# Refining a nanobody against a Victivallis DUF493 protein

The surface covered by this nanobody, on a DUF493 family protein from Victivallis, consisted of strands bearing hydrophobic and basic side chains, flanked by a helix and a serine-rich loop. All structures and binding outcomes here were predicted by computer, not measured.

Target sequence: MAKQIDPQKQELRFPVDWEFRVIVETAKAEAARPALAAVLEKYEQPPLLHNGLNSSSGRYQTFKAPATLISREMMEALAADLAAVEGVKFVL

Starting nanobody: QVQLQESGGGLVQAGGSLRLSCAASGRTFLIEAYGWYRQAPGKERELVATITNGGIIKYADSVRGRFTIARDNAKNTVYLQMNSLNPEDTAVYYCNALWSDYYYDKADDYWGQGTQVTVSS

Modelled complex:
């Protein structure tokens, strides 16, 4: 299998202040917001999401979620839990 | 702009394997994530797997453990390795790529045209 490489994240030095971008189907965004906030709270992060914009197509709403990450393991676990919320297409 | 071209579909017997490829061209530096979706006749399109630039991978429960998504950044290509195929995997498989605007305030996606996978019993 080809090796996975993330040039945006490969050289992070922890602890780091990060802003997740969570891309959610527009139709599910209202329900997803409190679920995403609950995930942030589980990791003791501010349970506050900032609105980004709807996509030009209208299919997606972006939410922005600041977090202080103490390790790569925390970053990956938190991202996976955010991605598991119904309606989330991607966590970036 | 970005164009996506799927390949690797075909007919395979149950228990067999296929590898799908999706080559991206154009302004590929804007792409932040890829996905594979599928649509069986008479059903809605459903998620199969996604992978982000950060290496975050998500699978549908129905394919977990049998399918593997991977990418080759040098070739701007994403793959779907499909093992232990069964007839319920029969569908048109679509590649999807997510891009973000310059300010990272919004994102939208591009779709490929699809490739047929048929699994016979």
């Amino acid at each position: 299998m080809a090796k996975q490489i993330d040039p945006q994240k490969q050289e992070l030095r922890f602890p780091v202040d990060w802003e997740f971008r969570v891309i959610v189907e527009t139709a599910k965004a209202e329900a997803a917001r409190p679920a995403l906030a609950a995930v942030l709270e589980k990791y003791e992060q501010p349970p506050l999401l900032h609105n980004g914009l709807n996509s030009s197509s209208g299919r997606y709403q972006t939410f922005k979620a600041p977090a202080t990450l103490i390790s790569r393991e925390m970053m990956e676990a938190l991202a996976a839990d955010l991605a598991a919320v119904e309606g989330v297409k991607f966590v970036l | 702009q970005v164009q996506l071209q799927e390949s690797g579909g075909g007919l395979v017997q149950a228990g067999g394997s296929l590898r799908l490829s999706c080559a991206a061209s154009g302004r590929t530096f804007l792409i932040e994530a890829y996905g594979w979706y599928r649509q069986a006749p008479g059903k809605e399109r459903e998620l199969v797997a996604t992978i982000t630039n950060g290496g975050i991978i998500k699978y549908a429960d129905s394919v977990r453990g049998r399918f593997t998504i991977a990418r080759d950044n040098a070739k701007n290509t994403v793959y779907l390795q499909m093992n232990s195929l069964n007839p319920e995997d029969t569908a048109v498989y679509y590649c999807n790529a997510l891009w973000s605007d310059y300010y990272y305030d919004k994102a939208d996606d591009y779709w490929g045209q699809g490739t047929q996978v048929t699994v016979s019993s």

Numbering is sequential along each chain rather than by an antibody scheme, and residues belong to the binder unless marked as the target's. Initially, CDR1 and CDR2 lay against target F90 and L92, while CDR3 reached from target I23 to the loop around target S57. Each step altered the running best and was compared with it.

## Step 1: A33G, T52S, L98Y

Together, A33G, T52S and L98Y greatly increased predicted affinity and were carried forward. Y98 kept leucine's contacts with target I23 and F90 and added target K89. The smaller G33 and S52 only grazed the target, but T50 gained a hydrogen bond to the backbone of target K89, while CDR3 lost contacts with target R21 and L53. Smaller side chains may have let the strand settle closer as tyrosine covered more surface, though no substitution was tested alone.

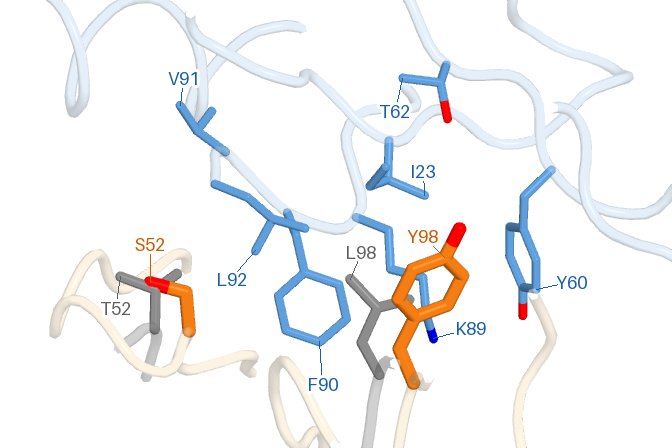
L98Y and T52S (old side chains gray, new orange) beside target I23, K89, F90 and L92 (blue). Dashes in these pictures mark polar contacts in a single prediction; a bond that most other predictions lack is treated as absent in the text.

## Step 2: T50W, D105S, D108W

The design with T50W, D105S and D108W came out far behind in the prediction, with no reliable binding arrangement. T50 had hydrogen-bonded to the backbone of target K89, and D108 had engaged target S57 and R59. Bulky tryptophans probably suited these close polar contacts poorly.

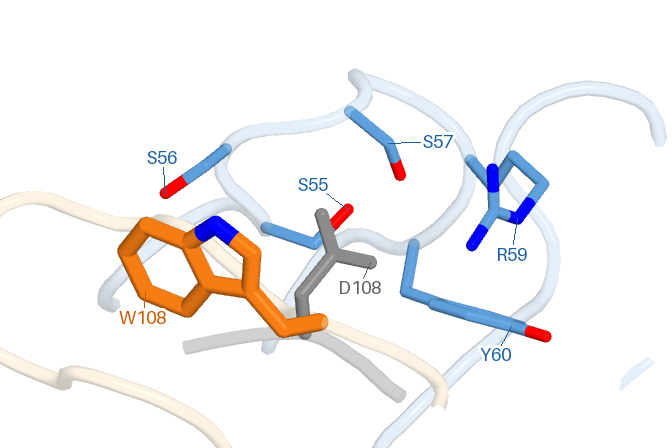
D108W, overlaid on the earlier pose, near target S57 and R59.

## Step 3: F29L, G35E, D108E

Predicted affinity fell sharply with F29L, G35E and D108E, and the nanobody could not be placed confidently. F29 had made no steady contact, and G35 had only brushed target F90. A charge near that ring, or a longer acid facing target S57 and R59, could have been responsible.

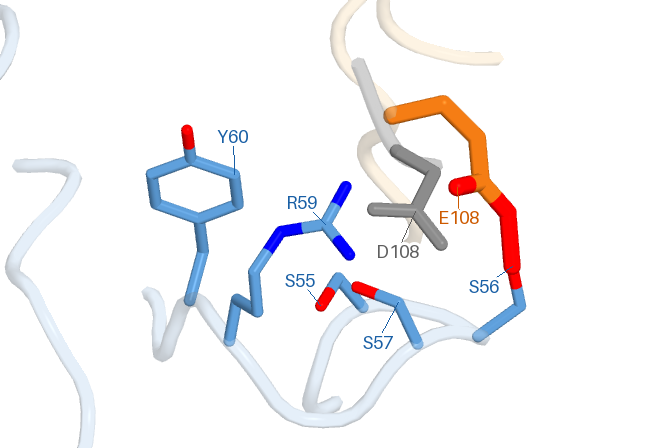
D108E beside target S56, S57 and R59.

## Step 4: Y34R, I56V, D105G

Y34R, I56V and D105G came out ahead in the prediction and joined the running best. V56 preserved the packing against target A79 and V91, while positions 34 and 105 stayed marginal. S52 gained a hydrogen bond to the backbone of target V91, suggesting a closer fit that cannot be credited to any one substitution.

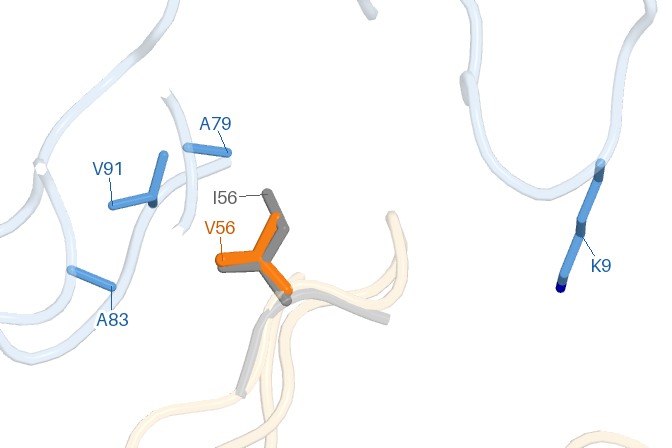
I56V beside target A79, A83 and V91.

## Step 5: Y102E

Y102E left predicted affinity essentially unchanged and was not kept. The tyrosine had lacked a steady partner, whereas glutamate formed a salt bridge with target R21. A new charge pair can yield little, perhaps because both partners must give up contact with water.

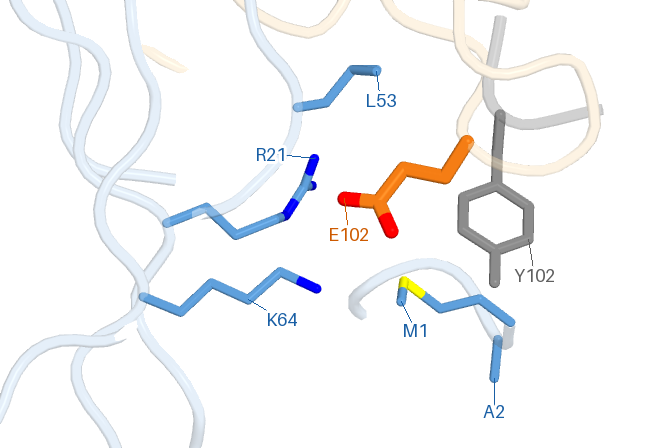
Y102E near target R21, L53 and K64.

## Step 6: R34L, I51S, G54N

With R34L, I51S and G54N, predicted affinity decreased. N54 gained a backbone hydrogen bond to target Q8 and packing against target L92, but framework Y37 lost its hydrogen bond to target K89. Positions 34 and 51 still hardly met the target, so any effect from them was probably indirect.

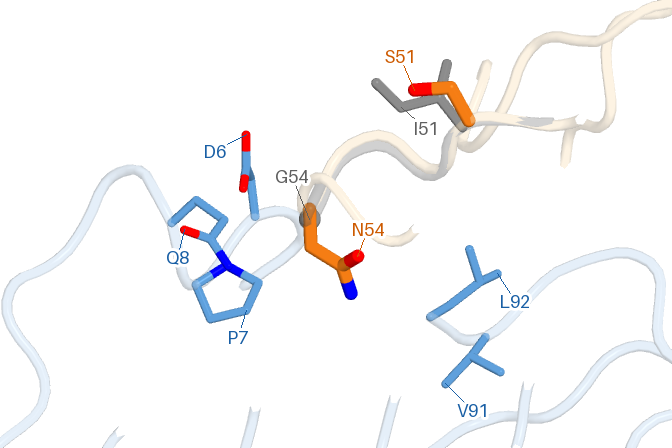
G54N and I51S with target Q8, V91 and L92.

## Step 7: G33L, I51F, D108L

Combining G33L, I51F and D108L put the design far behind in the prediction and left its placement uncertain. Leucine could not reproduce D108's polar bonds to target S57 and R59, and extra bulk at 33 and 51 may have crowded the region near target F90.

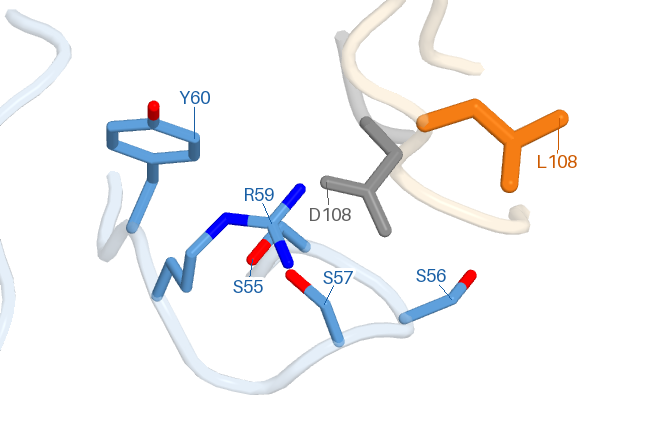
D108L, superimposed on the earlier pose, beside target S57 and R59.

## Step 8: G33F, G54T, D108E

A large decrease in predicted affinity followed G33F, G54T and D108E, and no dependable pose emerged. Both glycines had only skimmed the target, but replacing them may have cost room or backbone flexibility. Lengthening D108 may also have disturbed its bonds to the target loop.

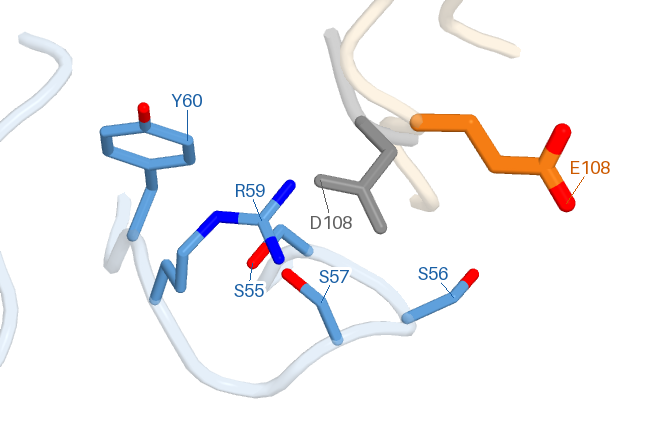
D108E, laid onto the earlier pose, near target S57 and R59.

## Step 9: E32T, D101E, G105V

E32T, D101E and G105V fell far behind in the prediction, without a trustworthy pose. E32 had paired with target R21 and rested against target L92, while the other two had grazed target L53. Threonine's shorter reach or valine's constraint on CDR3 might have mattered, but the contacts did not settle which.

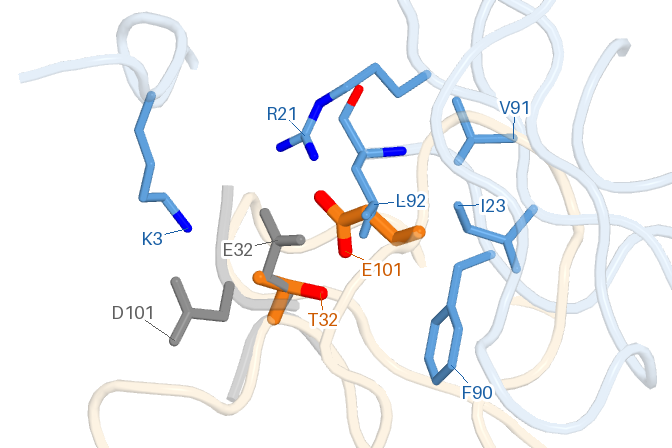
E32T and D101E, overlaid on the earlier pose, with target R21 and L92.

## Step 10: K58L, A107V, D109W

Predicted affinity dropped steeply with K58L, A107V and D109W, and the nanobody adopted a different pose. K58 had hydrogen-bonded to the backbone of target A83, V85 and V88; leucine found no steady partner. D109's salt bridges to target R59 and K89 vanished, and W109 and V107 lay against target P7 instead. Losing two charged anchors plausibly released the original arrangement.

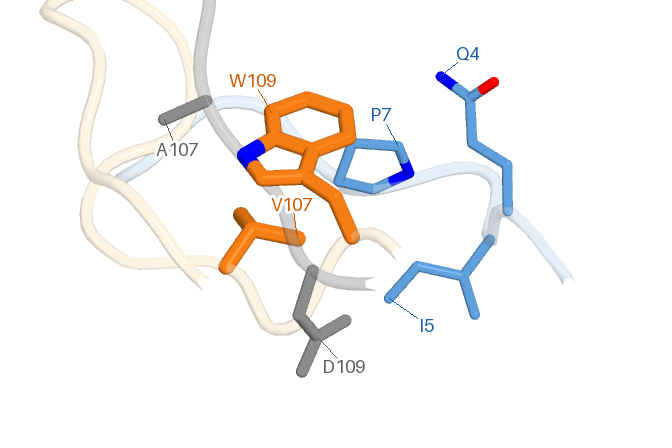
D109W and A107V near target Q4 and P7, with the old binder laid onto the new pose.

## Step 11: D108W

On its own, D108W greatly decreased predicted affinity. Aspartate had hydrogen-bonded to the backbone and side chain of target S57 and formed a salt bridge with target R59. Tryptophan merely leaned on target S56, and Y37 and A107 also lost contacts. Hydrophobic bulk apparently could not replace that polar network.

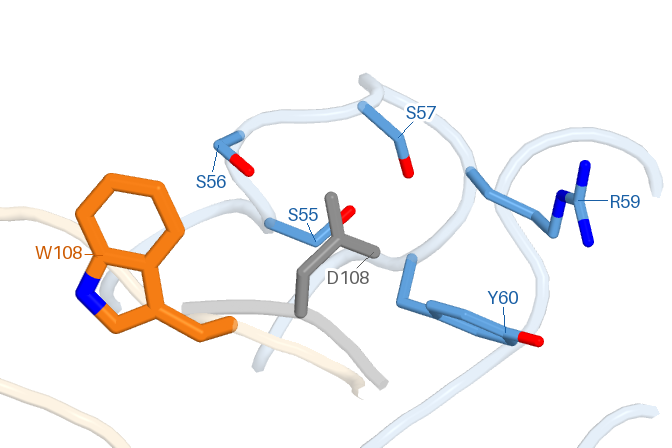
D108W beside target S56, S57 and R59.

## Step 12: I57P, N96R, D108N

The prediction put I57P, N96R and D108N far behind, with no convincing placement. Arginine brought a positive charge where N96 had bonded to target K89, and asparagine removed the charge facing target R59. Either could have hurt, as could proline's restriction of the CDR2 backbone.

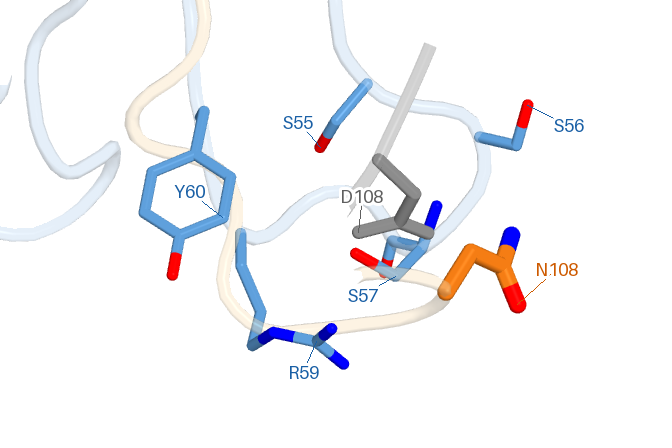
D108N, superimposed on the earlier pose, near target S57 and R59.

## Step 13: Y98I, Y102L, K106S

Y98I, Y102L and K106S sharply lowered predicted affinity. I98 retained target F90 but lost target I23 and K89, and Y37's bond to that lysine disappeared. Since positions 102 and 106 made little contact before or after, losing the ring at 98 was the likeliest cause, though it was not isolated.

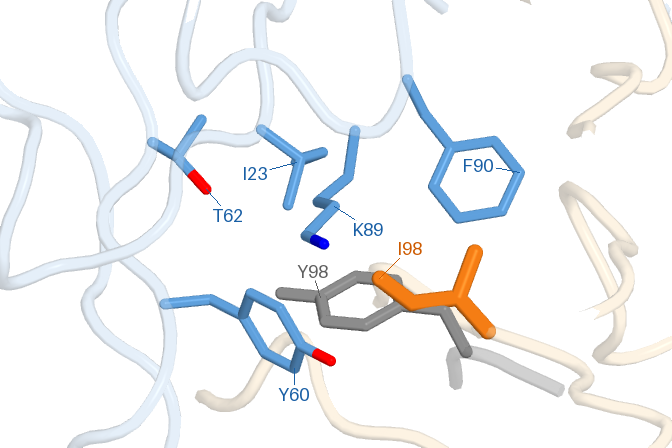
Y98I among target I23, K89 and F90.

## Step 14: D108E

D108E alone came out far behind in the prediction. Glutamate kept the negative charge yet lost the bonds to target S57 and R59, only brushing target S56. One extra methylene apparently spoiled the geometry, a reminder that a conservative substitution need not be a mild one.

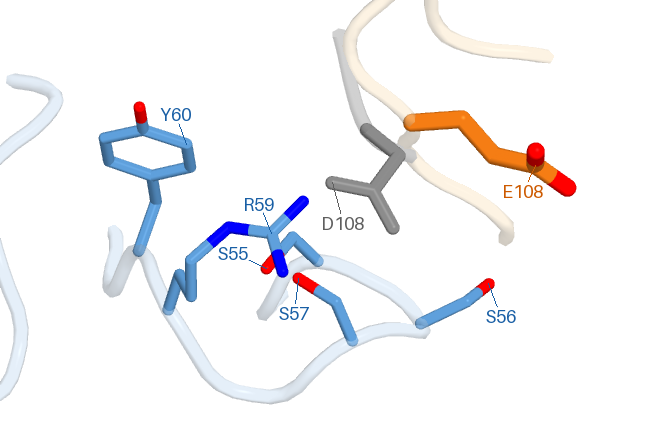
D108E alongside target S56, S57 and R59.

## Step 15: N96D

N96D finished about level with the running best in the prediction and was set aside. The hydrogen bond to target K89 became a salt bridge. That lysine already paired with D109, so another acid may have had little to add.

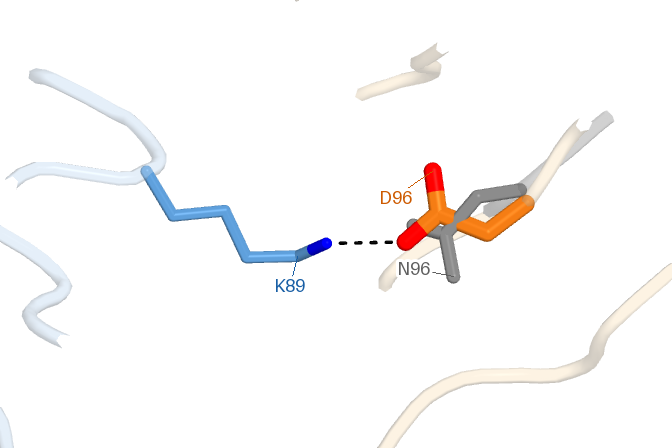
N96D beside target K89.

## Step 16: R34V, K58W, D108H

After R34V, K58W and D108H, predicted affinity was much lower and the pose unresolved. R34 had been marginal, but K58 had bonded to the target backbone at three residues, and D108 had held target S57 and R59. Neither new ring was likely to reproduce those bonds.

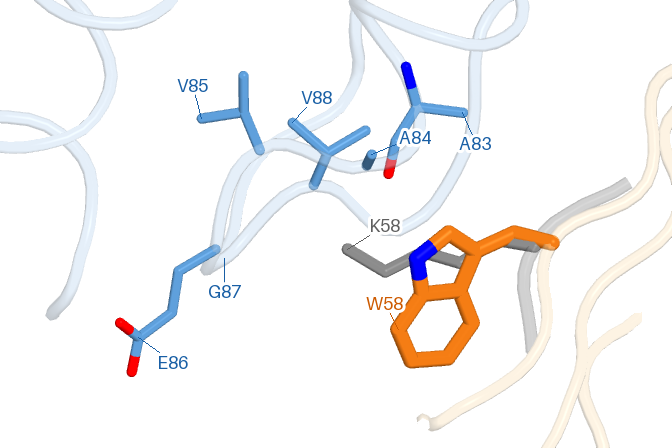
K58W, laid onto the earlier pose, near target A83, V85 and V88.

## Step 17: G55A, D108M, D109L

G55A, D108M and D109L left the design far behind in the prediction, with no reliable pose. The two aspartates had together engaged target S57, R59, Y60 and K89. Nonpolar replacements presumably left this basic, polar patch short of partners.

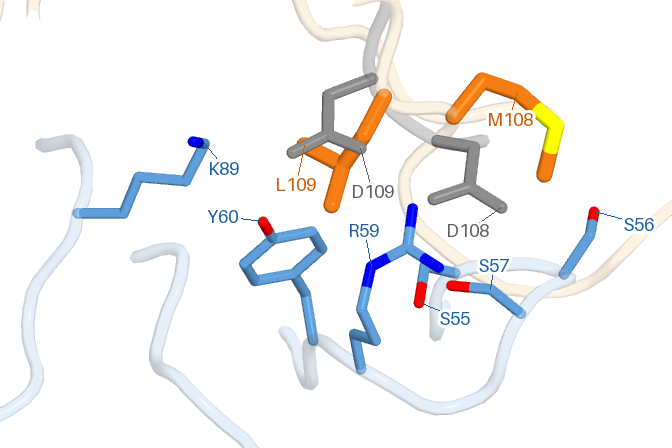
D108M and D109L, overlaid on the earlier pose, with target S57, R59, Y60 and K89.

## Step 18: S100I

S100I increased predicted affinity and was kept. Like serine, isoleucine only grazed target R21 and L53, adding a light touch on target L92. Meanwhile, E32 lost its salt bridge to target R21, and A107 its packing against target L53. These contacts did not readily explain the gain.

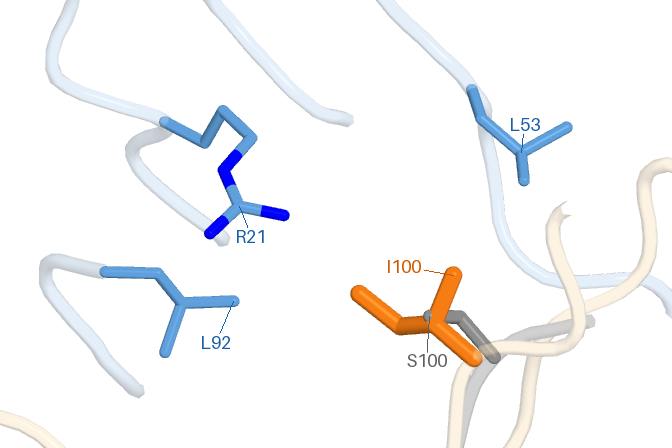
S100I near target R21, L53 and L92.

## What this target wants from a binder

The best design overall carried A33G, Y34R, T52S, I56V, L98Y, S100I and D105G. It came out far ahead of the start in the prediction, with a confidently modelled interface.

Final nanobody: QVQLQESGGGLVQAGGSLRLSCAASGRTFLIEGRGWYRQAPGKERELVATISNGGVIKYADSVRGRFTIARDNAKNTVYLQMNSLNPEDTAVYYCNAYWIDYYYGKADDYWGQGTQVTVSS

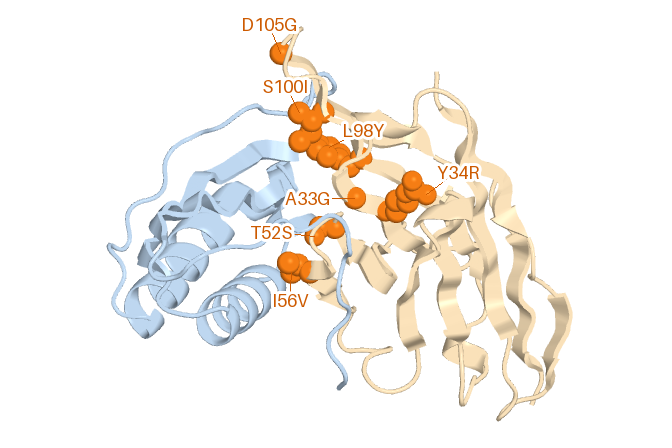
The final complex, with the target pale blue, the binder pale orange and side chains changed from the start as orange spheres.

Most clearly, the predictions favored aspartate at 108, facing target S57 and R59: glutamate and tryptophan each fell far behind when tested alone. Combined substitutions also supported aspartate at 109 for target R59, Y60 and K89, lysine at 58 for the target backbone near the helix end, and tyrosine at 98 across target I23, K89 and F90.

Along the target strand from K89 to L92, the favored design used compact residues: glycine at 33, threonine and serine at 50 and 52 for hydrogen bonds to the target backbone, and valine at 56 for packing. Isoleucine was preferred to serine at 100, whereas extra salt bridges from 96 or 102 brought no clear predicted benefit. The predictions argued against combinations that put bulk at 33 or 50, and against trading the charged anchors at 58, 108 and 109 for hydrophobic side chains.